Researcher: The site on this DUF3168 domain-containing protein from Pseudonocardiaceae is mostly beta strand, with hydrophobic side chains lying among acidic and basic ones. How does a 90-residue minibinder cover such a surface when burying a charge costs it its water?

The target sequence is MDIAAVKAAAAAAVEAHVAGLRCFAFVPDAISPPAFFVAEVEVEYDGTFGRGMDTVYLTCRLLVSHATDRTGQEQLDGYLRGAGPLSVKQAIEADPSLGGVCDAVRVQRVSGYGLYEHSNSQYYGAEWRVLIIGRGN

The starting binder is NNNGSLSAEDVREIFAQALKMIDDEEYDKLIKPFVKLLELMMRYRGDPDLLLRKLEEFRREIERRDPELAREFEEILRNVMEEIRRRAAQ

Predicted starting complex, target first:
Amino acid sequence: MDIAAVKAAAAAAVEAHVAGLRCFAFVPDAISPPAFFVAEVEVEYDGTFGRGMDTVYLTCRLLVSHATDRTGQEQLDGYLRGAGPLSVKQAIEADPSLGGVCDAVRVQRVSGYGLYEHSNSQYYGAEWRVLIIGRGN
Amino acid sequence: NNNGSLSAEDVREIFAQALKMIDDEEYDKLIKPFVKLLELMMRYRGDPDLLLRKLEEFRREIERRDPELAREFEEILRNVMEEIRRRAAQ
């Protein structure tokens, strides 16, 4: 499974669904909120007995304007929903193949709702843990 | 015969529904059987009758190795096998 393609596909899925959200497959140096990006990747290679199925976990972060921006906080609540025009979960899970890069995808949870420091600035945000399964190599 | 090949899309849809039957608390113990299930479905999707036989073998292997896990996975596997039969008959 191509990890770079998986990261790019996850970001593209969210960008296509969620209007006004800048999405990155990598951690950007500077944030113009609202922004979504793939923050961490974990790969497990032994999901099958050497039969070539890999499991990937993405930790994706979304940052909005700091606490005094009510519009940003209201948008964050919309991003957390399981469905709707702002739903990150719905965006990622809409295509089980993420445009042909994998065979299964599940947004397992969202957590870490609160304050984040990024490049010496503070933002509100949250993190999504995304399970992805596909062929190895 | 109405037993047609399953497409990769059929497999992905069946598997997505199976994943919805568990929550995060069950995930760690069920992930390995789920990954094996997806592998078997992708490998044998061209022959649904053979796939169903391979899934029955898989069910028995789980039961021999870990009877508690077999009980937890039984409903999931049954639903997957029924959906395979349904789509293969269309």

Modeller: We can compare mutants, each against the running best. All structures and binding effects here are computed predictions, not experimental measurements.

Researcher: Say whether swapping the binder's arginine 12 to histidine, aspartate 24 to threonine and lysine 36 to glutamine hurts or helps.

Modeller: It hurts predicted binding badly. Binder positions 12 and 24 lose their salt bridges to target Asp103 and Arg106 respectively. That probably outweighs the new glutamine's hydrogen bonds to the backbone of target Phe49 and Gly50.

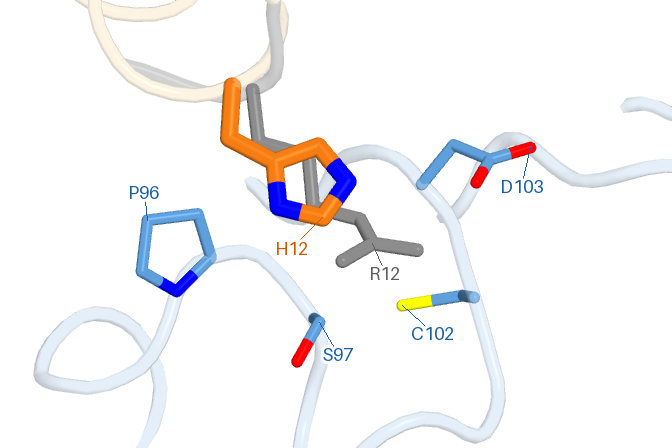
Arginine 12 to histidine near target Ser97 and Asp103, with the old side chain gray, the new one orange and target residues blue. In every panel, a dashed line is a polar contact in that particular model; some don't hold up in repeat predictions, and the text doesn't count them.

Researcher: I'm thinking about phenylalanine 15 to leucine, isoleucine 22 to valine and glutamate 39 to alanine. Worth it?

Modeller: Probably not; binding is predicted to fall sharply, and no reliable pose emerges. The phenylalanine rests on target Ala104 and Ile133, the isoleucine makes a backbone hydrogen bond to target Arg106, and the glutamate pairs with target Arg51. Shrinking all three may remove too much support.

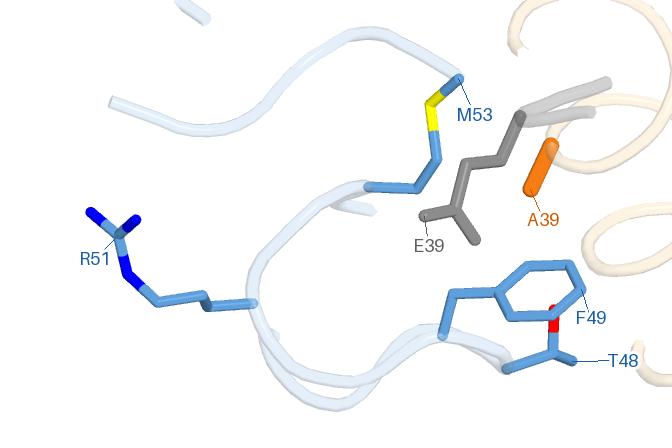
Glutamate 39 to alanine, beside target Arg51 and Met53.

Researcher: Is methionine 42 to asparagine, with arginine 43 to asparagine, harmful or helpful to the complex?

Modeller: Very harmful in the prediction, which leaves the binder's placement uncertain. Removing the arginine should ease repulsion from target Arg51, so the cost may lie in losing the methionine's packing against target Asp103, or in asparagine's poor fit to helices.

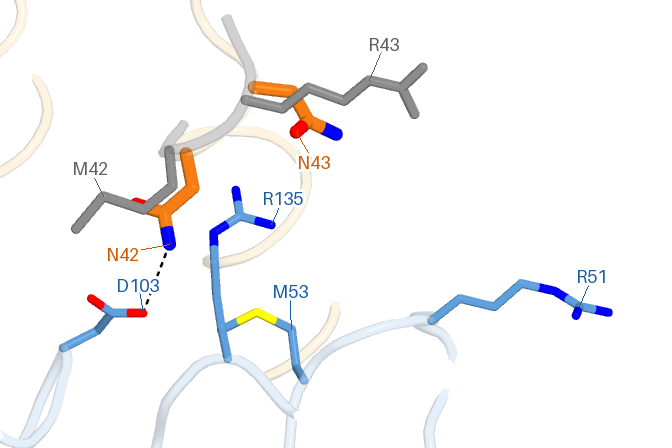
Methionine 42 and arginine 43 to asparagine, near target Arg51 and Asp103.

Researcher: Isoleucine 14 to valine, tyrosine 27 to phenylalanine and leucine 38 to histidine: good idea or bad?

Modeller: Bad idea; modelled binding drops steeply, with no trustworthy pose. The isoleucine has no stable target contact, but the tyrosine hydrogen-bonds to target Tyr57, and the leucine sits against target Met53, Asp103 and Ile133. Losing the hydroxyl and putting a polar ring in that largely greasy spot could both matter.

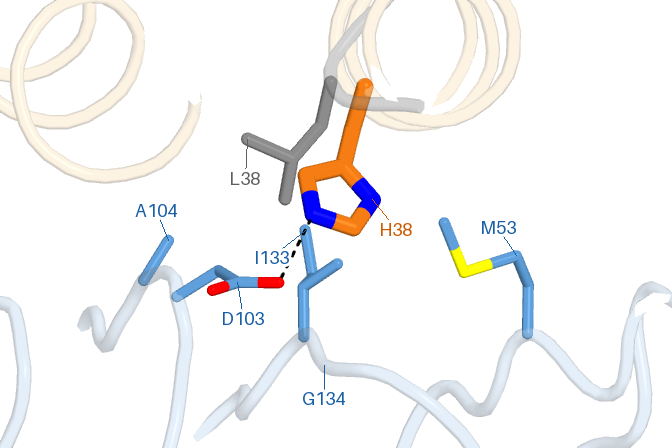
Leucine 38 to histidine, among target Met53, Asp103 and Ile133.

Researcher: Relative to the running best, is the mutant with tyrosine 27 to glutamine and leucine 38 to arginine tighter or looser?

Modeller: Far looser, by prediction, and its contacts cannot be assigned. The binder gives up the ring lying against target Tyr57 and introduces a charge where leucine meets target Met53 and Ile133. Either could spoil the packing.

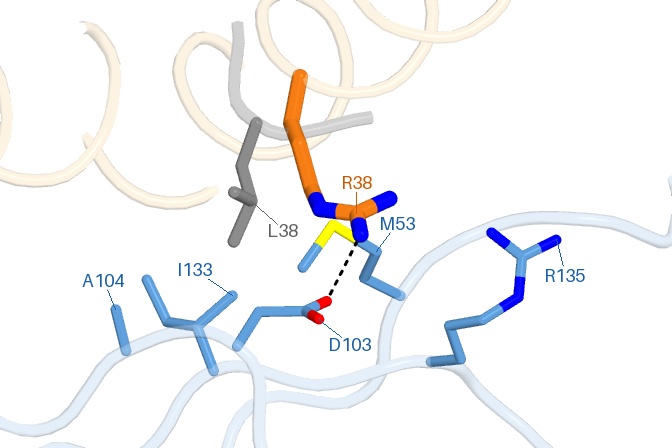
Leucine 38 to arginine, with target Met53, Ile133 and Arg135.

Researcher: Does aspartate 24 to glutamate, with valine 35 to phenylalanine and glutamate 39 to isoleucine, hurt or help?

Modeller: It hurts computed binding greatly, leaving no dependable pose. The valine fits against target Gly47, Thr48, Met53 and Ile133, where a ring may be too bulky. Isoleucine cannot keep the salt bridge to target Arg51, and the longer acid may misalign the one to target Arg106.

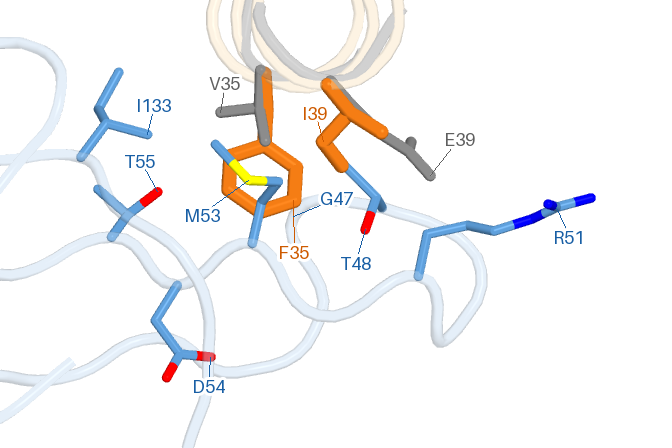
Valine 35 to phenylalanine and glutamate 39 to isoleucine, laid onto the earlier pose near target Arg51, Met53 and Ile133.

Researcher: Are phenylalanine 15 to glycine, lysine 32 to histidine and lysine 36 to glutamate worth making?

Modeller: Probably, yes. A gain in binding is predicted, and this becomes the running best. Binder Lys36 sits near the like charge of target Arg51, whereas the glutamate lies against target Thr48 and Phe49. The histidine only grazes target Glu44, and glycine gives up the ring's contacts. Elsewhere, binder Tyr27 gains a hydrogen bond to target Gln108. Relief of repulsion is a plausible cause, though no swap is isolated.

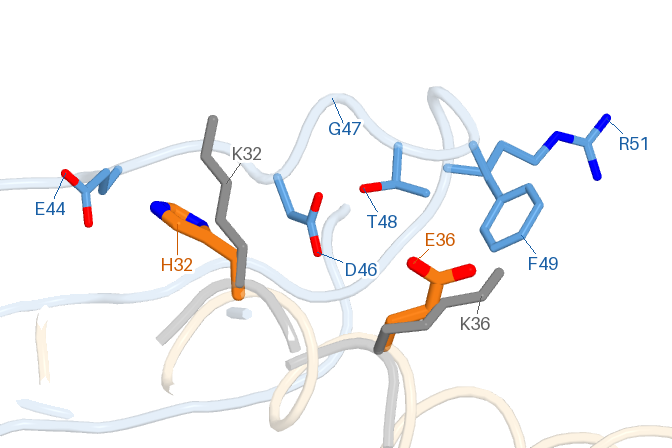
Lysine 36 to glutamate and lysine 32 to histidine, near target Glu44, Phe49 and Arg51.

Researcher: Is combining arginine 12 to tryptophan, isoleucine 22 to tryptophan and glutamate 39 to glutamine harmful or helpful?

Modeller: Severely harmful to predicted binding, with no settled pose. Tryptophan cannot replace the arginine's salt bridge to target Asp103, and a bulky ring in the binder's loop might disturb its backbone bond to target Arg106. The glutamate's contact here is with target Met53.

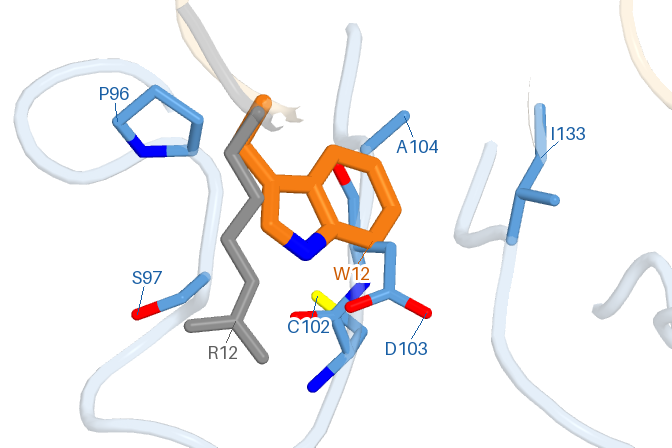
Arginine 12 to tryptophan, laid onto the earlier pose beside target Cys102 and Asp103.

Researcher: Leucine 38 to methionine, methionine 42 to valine and arginine 65 to tyrosine: good idea or bad?

Modeller: Bad idea; expected affinity plunges, and the new contacts are uncertain. Binder Leu38 and Met42 both lean on target Met53 and Asp103, while the arginine has no lasting target contact. Both interface replacements remain hydrophobic, so shape may matter too.

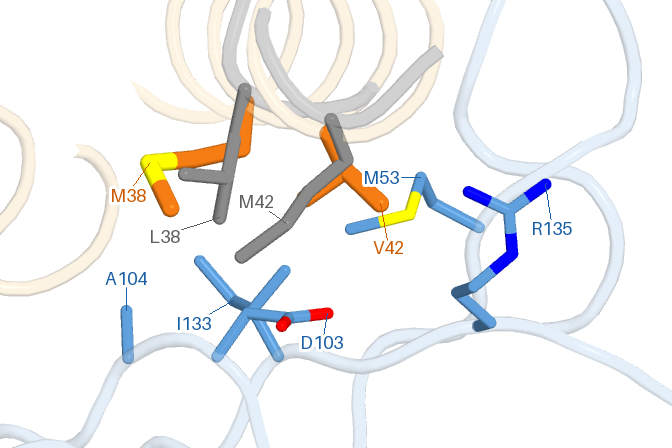
Leucine 38 to methionine and methionine 42 to valine, by target Met53, Asp103 and Ile133.

Researcher: Does arginine 12 to tyrosine, with alanine 16 to phenylalanine, make a tighter or looser binder?

Modeller: Much looser in the model, which cannot place it reliably. The charge pairing with target Asp103 disappears, and phenylalanine may not fit where the small alanine meets target Pro96.

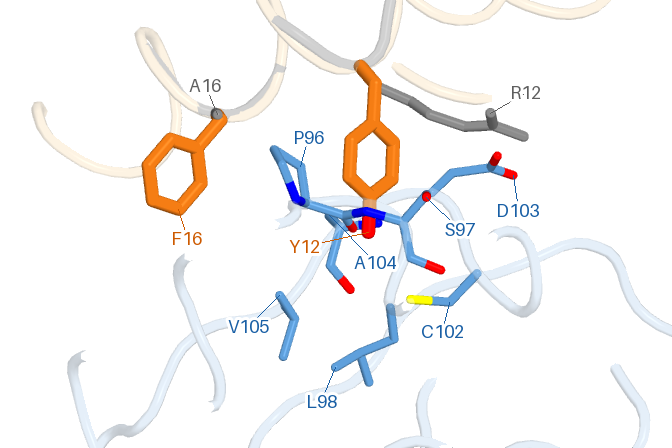
Arginine 12 to tyrosine and alanine 16 to phenylalanine, laid onto the earlier pose near target Pro96 and Asp103.

Researcher: Say whether glycine 15 to phenylalanine, with tyrosine 27 to leucine, hurts or helps.

Modeller: It helps predicted binding, and both swaps join the running best. The restored ring covers target Ala104 and Ile133, and should suit a helix better than glycine. Leucine gives up hydrogen bonds to target Tyr57 and Gln108 but nestles against target Arg106 and Leu131, while binder Asp28 takes over bonding to that glutamine. Better hydrophobic coverage may explain the gain.

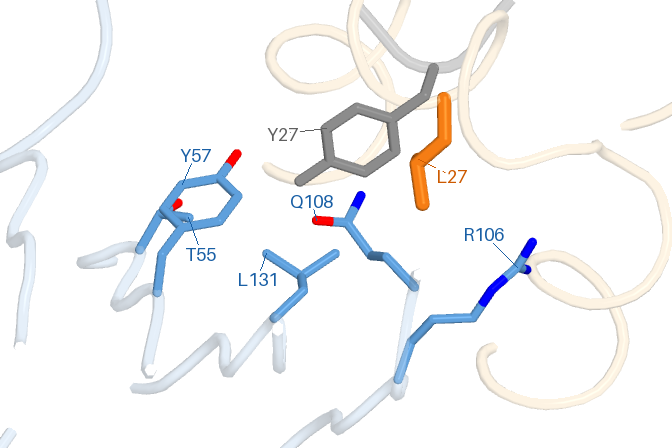
Tyrosine 27 to leucine, with target Tyr57, Arg106, Gln108 and Leu131.

Researcher: What about phenylalanine 15 to arginine and arginine 65 to methionine? Worth it?

Modeller: Probably not; a large loss of binding is predicted. Binder Arg15 leaves target Ala104 and Ile133 to pair with target Asp103, and binder Arg12 loses its own bridge there. The mutant seems to trade one ion pair for another while sacrificing packing. The methionine makes no persistent target contact.

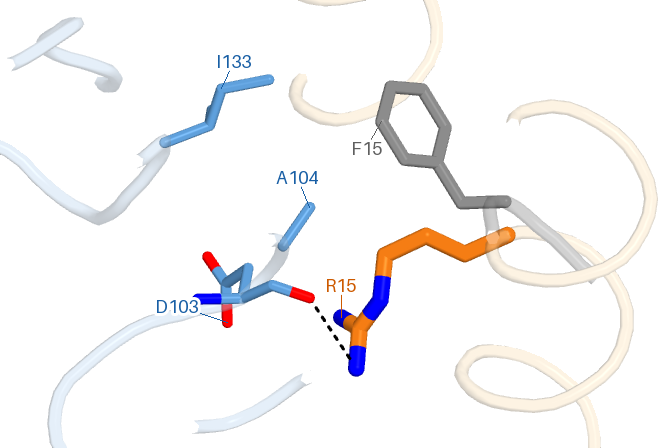
Phenylalanine 15 to arginine, beside target Asp103, Ala104 and Ile133.

Researcher: Are leucine 27 to valine, phenylalanine 34 to leucine and glutamate 39 to aspartate harmful or helpful?

Modeller: Helpful, by prediction, so all three enter the running best. Their own contacts hardly explain it: valine only brushes the target, binder position 34 still has no steady partner, and aspartate keeps the contact with target Met53. The benefit may be indirect, since binder Asp24 and Asp28 gain salt bridges to target Lys89 and Arg129 respectively, and binder Ala16 meets target Pro96.

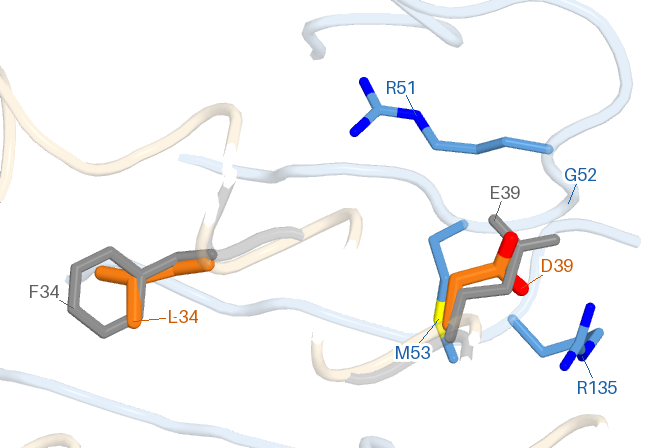
Glutamate 39 to aspartate and phenylalanine 34 to leucine, with target Arg51, Met53 and Arg135.

Researcher: Glutamate 36 to lysine, aspartate 39 to serine and methionine 42 to glycine: good idea or bad?

Modeller: Bad idea; computed binding drops a long way. Lysine hydrogen-bonds to the backbone of target Phe49, and serine still touches target Met53. But glycine loses the methionine's packing against target Met53 and Asp103, and binder Arg12 loses its salt bridge. Those losses probably dominate.

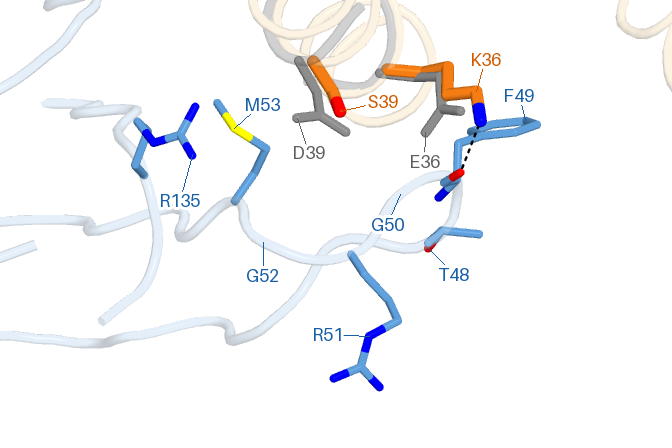
Aspartate 39 to serine and glutamate 36 to lysine, near target Phe49, Arg51 and Met53.

Researcher: With arginine 12 to tyrosine, phenylalanine 15 to tyrosine and glutamate 36 to glutamine, is binding tighter or looser?

Modeller: Looser, the prediction says. Binder Tyr15 keeps the phenylalanine's contacts, and the glutamine merely skims target Thr48. Binder Tyr12 lies against target Pro96, Ser97 and Asp103 but cannot form a salt bridge, and binder Asp28 loses its bridge to target Arg129. Packing apparently does not replace those charge pairs.

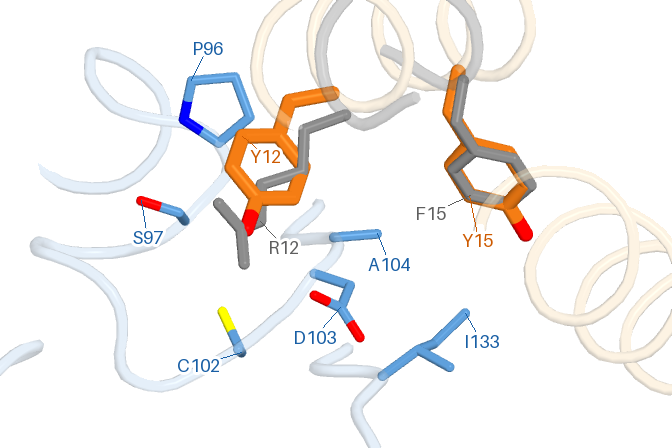
Arginine 12 and phenylalanine 15 to tyrosine, by target Pro96, Asp103 and Ile133.

Researcher: Do aspartate 24 to histidine, histidine 32 to glutamate and glutamate 36 to arginine hurt or help?

Modeller: They hurt modelled binding. Binder position 24 loses its salt bridges to target Lys89 and Arg106, and position 32 its hydrogen bond to target Glu44. The new arginine reaches target Phe49, seemingly too little compensation.

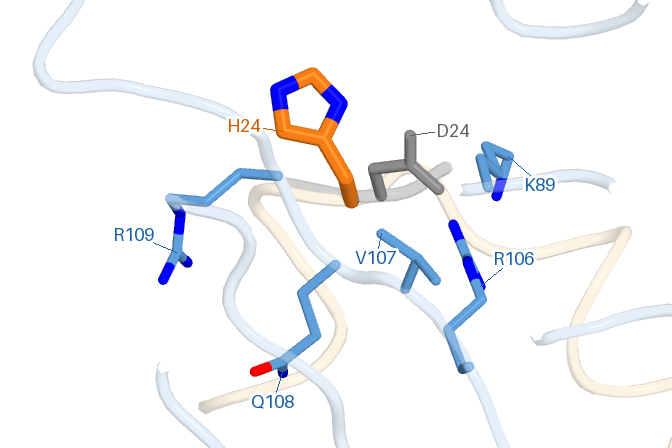
Aspartate 24 to histidine, near target Lys89, Arg106 and Gln108.

Researcher: Which design is best overall?

Modeller: The one that differs from the start by tyrosine 27 to valine, lysine 32 to histidine, phenylalanine 34 to leucine, lysine 36 to glutamate and glutamate 39 to aspartate. It is predicted to bind far better than the start, with a confidently modelled interface.

Its sequence is NNNGSLSAEDVREIFAQALKMIDDEEVDKLIHPLVELLDLMMRYRGDPDLLLRKLEEFRREIERRDPELAREFEEILRNVMEEIRRRAAQ

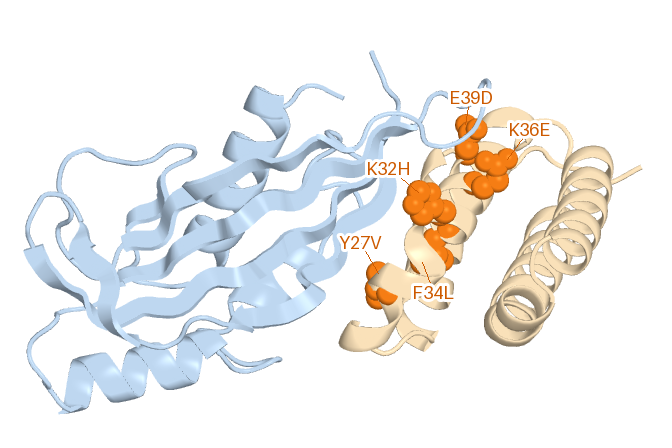
The whole complex, with the target pale blue, the binder pale orange and side chains that differ from the start as orange spheres.

Researcher: What does this target want from a binder?

Modeller: The predictions favor a hydrophobic centre flanked by matched charges, although grouped swaps make each position's role an inference. Binder Phe15, Ile31, Val35, Leu38 and Met42 cover the patch formed by target Met53, Ala104, Leu131 and Ile133. Binder Leu19 and Ile22 add backbone hydrogen bonds to target Arg106.

Around that centre, they favor binder Arg12 against target Asp103, small Ala16 against target Pro96, and His32 against target Glu44. Binder Asp24 pairs with target Lys89 and Arg106, and binder Asp28 with target Arg109 and Arg129. Acids are also preferred at binder positions 36 and 39, near the loop carrying target Arg51, while a modest aliphatic side chain suffices at binder position 27.

They argue against replacing the binder's Arg12, Asp24, Leu38 or Met42, even with similar residues, against large rings at its positions 16, 22 and 35, and against positive charge at its positions 15 and 36.